The target is the Hcp protein of Burkholderia: MLAGIYLKVKGKTQGEIKGSVVQEGHDGKIHILAFKNDYDMPARLQEGLTPAAAARGTITLTKEMDRSSPQFLQALGKREMMEEFEITIHRPKTDTTGGDLTELLFTYKFEKVLITHMDQYSPTPHKDDSNGIKEGLLGYIEEIKFTYSGYSLEHAESGIAGAANWTNG

The starting minibinder is: SKRKEVKEAYIKLLQFMVDEAEKVREKRAENDDDDDDDIDELEDEAEEAMEEAWESFIKKYPDAIEVNDDGGYRITFSADDQ

Here is the predicted structure of the unmutated complex.
Amino acid sequence: MLAGIYLKVKGKTQGEIKGSVVQEGHDGKIHILAFKNDYDMPARLQEGLTPAAAARGTITLTKEMDRSSPQFLQALGKREMMEEFEITIHRPKTDTTGGDLTELLFTYKFEKVLITHMDQYSPTPHKDDSNGIKEGLLGYIEEIKFTYSGYSLEHAESGIAGAANWTNG
Amino acid sequence: SKRKEVKEAYIKLLQFMVDEAEKVREKRAENDDDDDDDIDELEDEAEEAMEEAWESFIKKYPDAIEVNDDGGYRITFSADDQ
């Protein structure tokens, strides 16, 4: 459809890690099916312990395996720091007279990203055997977990932004 | 270690599969004709090559892949595997 979640990422060693998106405005980005924040601070407050301020967040992305997949696995194996890690969320436009079918809704920019886990699997379902190849997709699903030290989130229409940063201080 | 060897071999497998898929995509972008018999043959060849590479990997590393009850499979890597 017209809404979507896209990832743009640049690794310190590998440079830009391109996905298989060929859509105008998103060419070379990585299409994301699901985005889940798994932040879990240890609950020590009822025991009189204060959680450390340096806790890192953890996020799980679900995506179709594509040309980026071997590079993510390489980054995991080499513990490669990601220099850019930007997730954009788009929604359908209500007014398409300008030709653009989607609009930016939110931008997340994550800092000091490390890939920590990859889980790749075949879906059970019927896949169109030709469309995946034609679009550069491998026909499989992967879940990628990453940690980050901080992020910013901006609501595009209003320009209202917030940020979080995990430090030891 | 054995898991590191599996990971490296699997990365090579994925890169091969990506290369095959990209070959087909580039050919289609070049021709504009989705009924071209040469492109359909290229797709069939790419799919067969990818399947053969999968089978070769599984044969060499039979314990690397978890097979699901419905015939699917799963493979997992973690930074803690080091």

No experiment stands behind these structures or binding outcomes; all are computed predictions.

For I11->A + L14->Q + R28->E + F77->L, the predicted outcome is a large loss of affinity. In the starting design, binder I11 and F77 rest against target L73, while binder L14 covers target M65, S69 and P70. The variant cannot be placed reliably, so thinning of this nonpolar cluster is only a plausible cause. The start remains the reference, the best design so far, on which each variant is built.

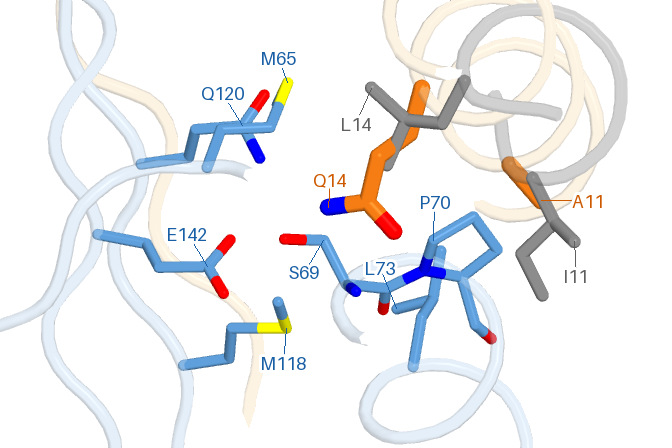
L14->Q and I11->A near target M65, P70 and L73, with old side chains gray, new ones orange and target residues blue. The close-ups each come from a single predicted structure, whose polar contacts are dashed; only those that persist from model to model count as bonds in the text.

With L14->D + R28->K + E43->H + E47->Y, computed affinity declines steeply from the reference. No dependable complex emerges. Aspartate at binder position 14 would bring a charge against target M65 and P70, where shedding its water is probably costly.

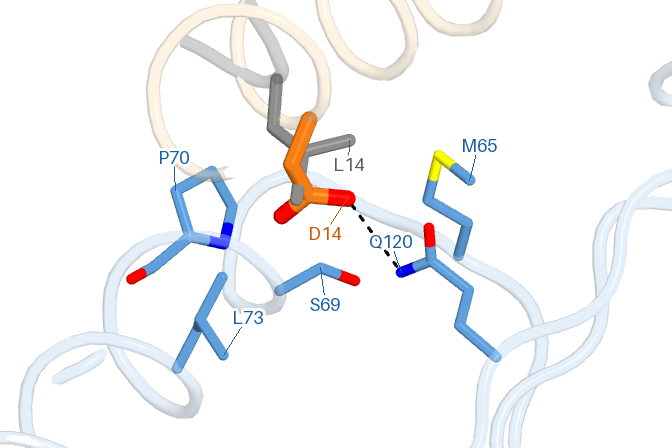
L14->D beside target M65, S69 and P70.

Per the model, binding after W54->H + G72->E + T76->S moves upward. Binder H54 keeps the tryptophan's hydrogen bond and packing with target Y140. Binder E72 reaches target P123, whereas glycine only grazed S122. Binder S76 gives up contact with target H117 but still hydrogen-bonds to D119. No replacement can be credited alone, and all three pass into the new reference.

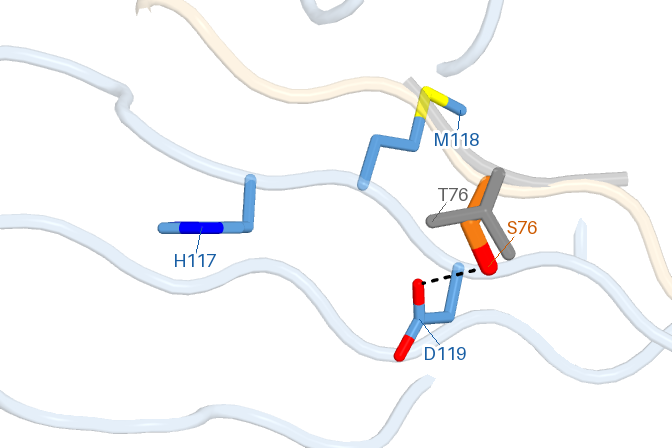
T76->S opposite target H117, M118 and D119.

In the K7->F + E22->Q + R74->W + I75->E variant, the modelled interaction is weakened. Binder W74 still lies against target Y121 but lacks arginine's salt bridge to D119. Binder E75 retains the backbone bond to target Q120 while putting a charge where a nonpolar group stood. Either cost may outweigh the new hydrogen bond from binder Q22 to target S20.

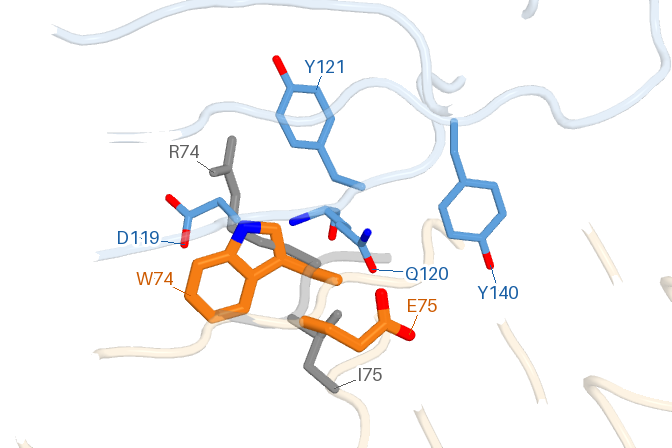
R74->W and I75->E along target D119, Q120 and Y121.

For I11->L + D70->E + E72->D + F77->Y, the prediction is a large loss of affinity. These conservative replacements leave no trustworthy complex. In the reference, binder I11 meets target L73 and Q74, and binder F77 meets target L73 and L76. This patch may tolerate neither altered branching nor an added hydroxyl.

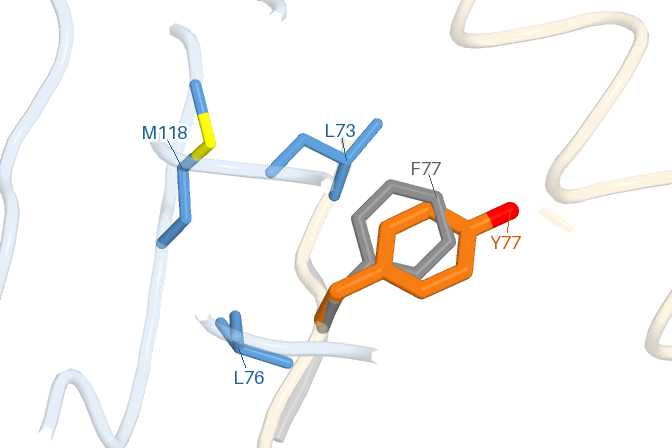
F77->Y among target L73, L76 and M118.

With Y10->L + E43->R + E47->R + M50->L, expected affinity falls far below the reference. The binding geometry is uncertain, but leucine cannot reproduce the hydrogen bond from binder Y10 to target Q120. The other three positions had little contact to lose, which casts suspicion on position 10 without clearing the arginines.

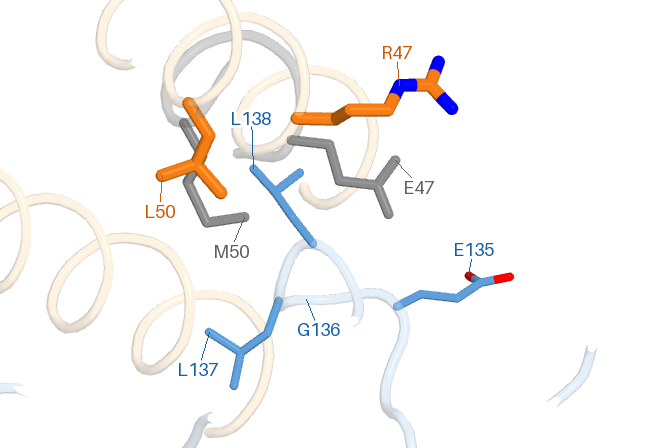
E47->R and M50->L near target G136, L137 and L138, overlaid on the reference pose.

Modelled binding after L14->Q + R28->Y + Y73->F moves downward. Binder Q14 keeps leucine's neighbours and adds a hydrogen bond to target Q120, binder Y28 reaches target K134, and binder F73 stays paired with target S122. These local contacts do not explain the decline, although elsewhere binder K7 and F77 lose touch with target G77 and L76, respectively.

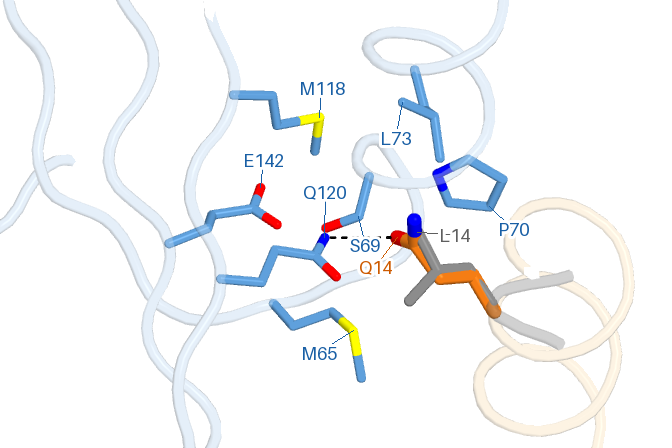
L14->Q among target M65, S69, P70 and Q120.

In the V18->E + E43->K + E72->Y variant, the predicted interaction is greatly weakened. Binder V18 touched target R67 and P70; glutamate keeps only R67 and forms no salt bridge with it. A small nonpolar group seems better suited here, and new contacts from binder K43 and Y72 to target I133 and S122 do not rescue the variant.

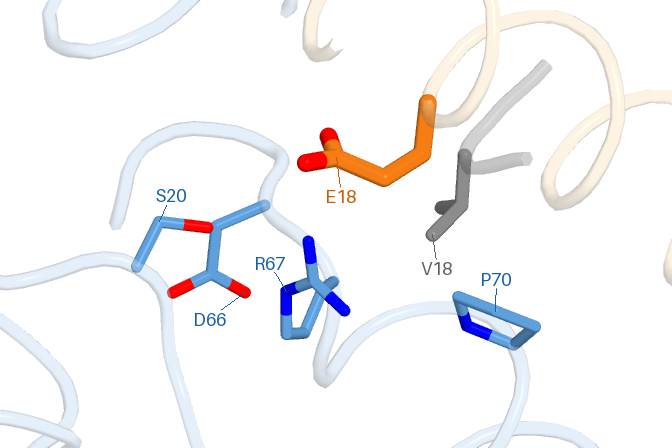
V18->E beside target R67 and P70.

For E43->H + Y73->R + I75->P, the computed outcome is a large loss of affinity. Binder positions 73 and 75 lose their backbone hydrogen bonds to target S122 and Q120, and binder R74 pairs with that Q120 instead. Proline has no amide hydrogen to donate and probably forces the strand out of register, a cost that a salt bridge from binder R73 to target D119 does not repay.

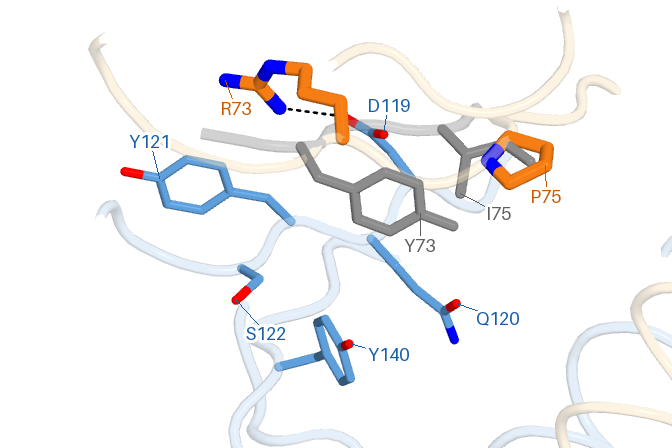
Y73->R and I75->P along target D119 to S122.

With E47->H + M50->N + H54->K + R74->Y, predicted affinity shows no real departure from the reference, which is retained. Binder K54 still hydrogen-bonds to target Y140. Binder Y74 trades the salt bridge with target D119 for a hydrogen bond and stays against Y121. Both sites apparently accept another side chain that serves the same polar partner.

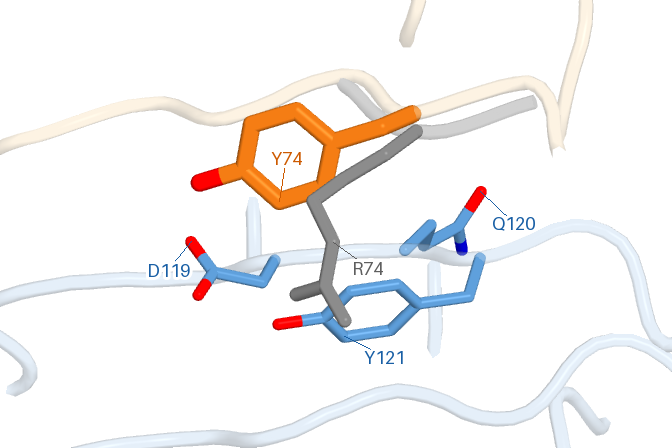
R74->Y beside target D119 and Y121.

Per the model, binding after E51->Q + S76->P + A79->V moves sharply downward. No reliable arrangement is found. Proline removes the hydroxyl linking binder S76 to target D119 and may distort the strand. Valine may also crowd binder position 79, whose backbone bonds to target T116 and R79 in the reference.

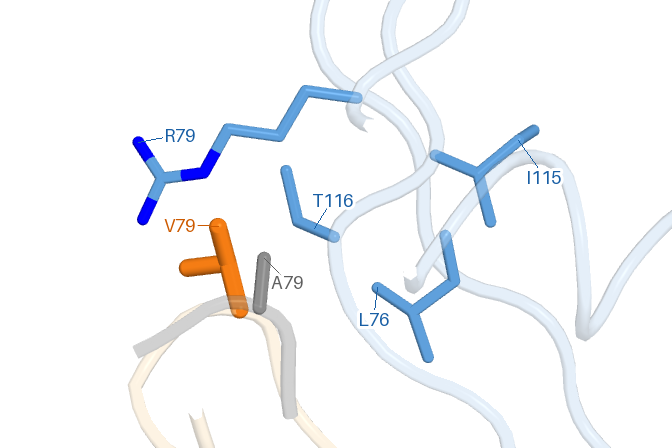
A79->V near target L76, R79 and T116.

In the I11->V + E43->K + F77->W + A79->Q variant, the computed interaction is much weaker. Binder V11 no longer reaches target Q74, and binder W77 loses target L76, although both still touch L73. Binder Q79 adds a hydrogen bond to the backbone of target I115, but a poorer fit against the target helix plausibly dominates.

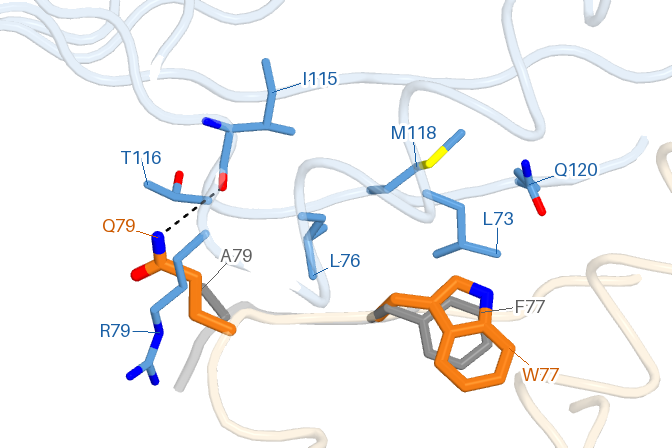
F77->W and A79->Q near target L73, L76, I115 and T116.

For M17->E + R25->A + M50->D, the predicted outcome is a loss of affinity. Binder M17 nestled against target M65 and L138, and binder M50 brushed target L137. Neither acidic successor holds a steady contact, suggesting that this oily surface rejects charge. A new salt bridge between binder E22 and target R67 is not enough to compensate.

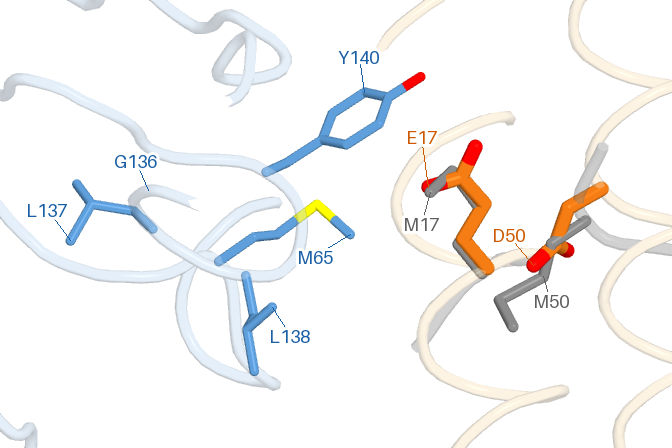
M17->E and M50->D near target M65, L137 and L138.

With Y10->L + E47->Q + E72->R + S76->T, modelled affinity drops steeply from the reference. Binder L10 still touches target L73 but abandons Q120, and binder H54 loses its hydrogen bond to target Y140. Binder R72 spreads over target Y121, P123 and T124, yet the lost polar contacts appear to matter more.

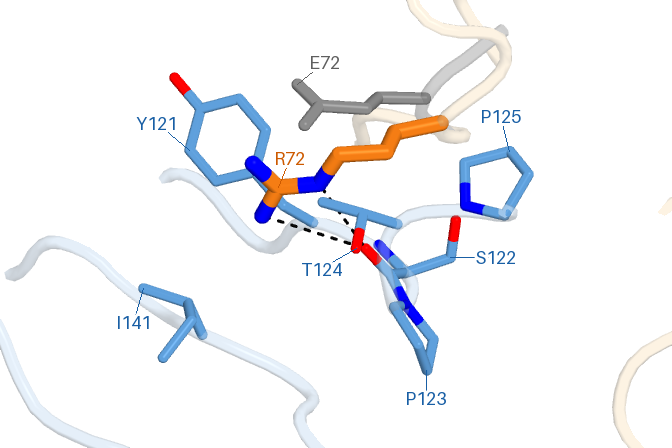
E72->R beside target Y121, S122, P123 and T124.

Predicted binding after Y10->E + I11->V + E43->S moves far downward. The variant has no credible placement. Its first two replacements withdraw nonpolar surface from target L73, and one adds a charge there, again suggesting that binder Y10 and I11 are hard to replace.

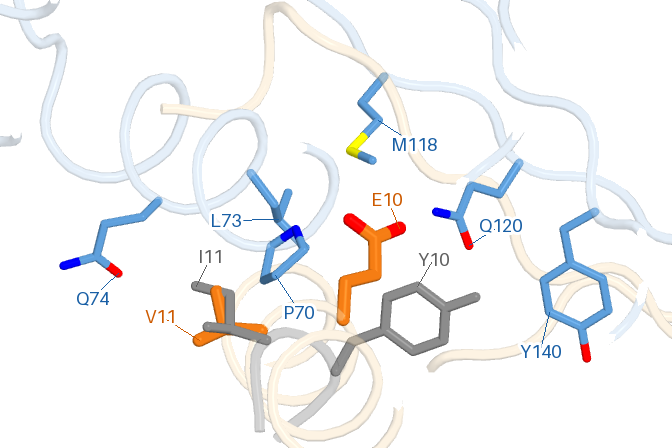
Y10->E and I11->V near target L73, Q74 and Q120, overlaid on the reference pose.

In the K7->L + L14->Q + Y73->F + S78->D variant, the modelled interaction is strengthened. Binder L7 offers target L73 a wholly nonpolar partner, and binder D78 turns a glancing contact with target H117 into a hydrogen bond. Binder Q14 bonds to target Q120, while binder F73 leans on target Y140. Because Q14 and F73 also appeared in a variant predicted to be weaker, the difference probably involves L7, D78 or the absence of Y28. All four replacements join the reference.

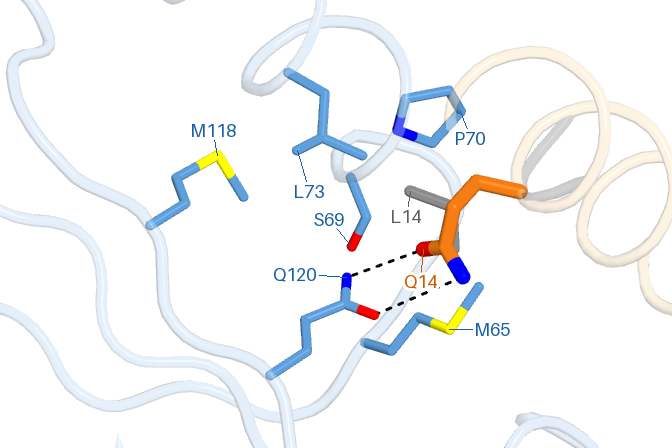
L14->Q among target M65, P70, L73 and Q120.

For Y10->H + M17->I + V18->S + A79->D, the expected outcome is a large loss of affinity. Without a dependable complex, the cause is uncertain. The binder's first helix changes where it met target L73, Q120, L138 and P70, and binder D79 would place a charge near target L76, even with target R79 close by.

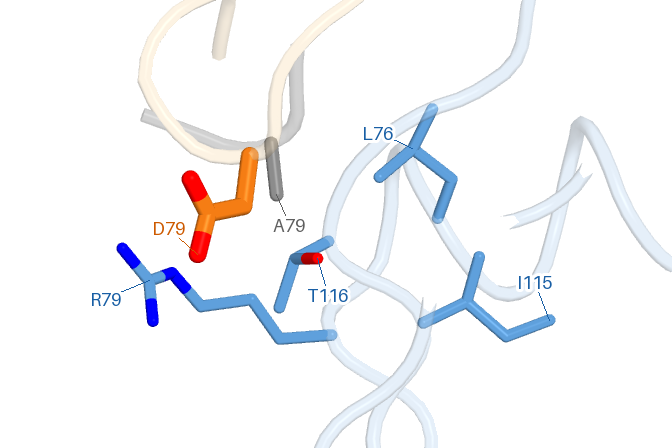
A79->D near target L76, R79 and T116.

The best design overall, predicted to bind far better than the start, carries K7->L + L14->Q + W54->H + G72->E + Y73->F + T76->S + S78->D: SKRKEVLEAYIKLQQFMVDEAEKVREKRAENDDDDDDDIDELEDEAEEAMEEAHESFIKKYPDAIEVNDDGEFRISFDADDQ

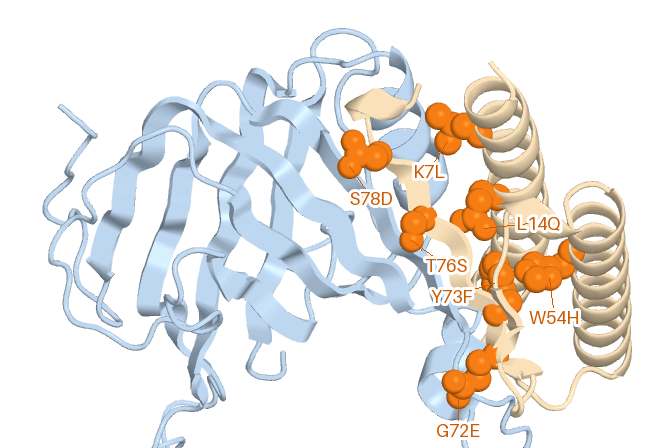
The final complex, with the target pale blue, the binder pale orange and side chains that differ from the start as orange spheres.

The predictions favor a binder strand whose backbone at positions 73, 75, 77 and 79 pairs with target S122, Q120, M118 and T116. Beside it, they favor closely fitted nonpolar groups: binder L7, Y10, I11 and F77 around target L73, binder V18 on target P70, and binder M17 on target L138. Tyrosine at position 10 also supplies a hydrogen bond to target Q120, as can a neutral glutamine at 14.

Polar side chains are favored where partners await them: binder 54 with target Y140, binder 74 with target D119, and acidic binder 72 and 78 with target T124 and H117. The predictions disfavor proline in the strand, acids at binder 10, 14, 17, 18 or 75, reshaping of Y10, I11 or F77, and added bulk at A79, although each of these lessons is inferred from replacements made in combination.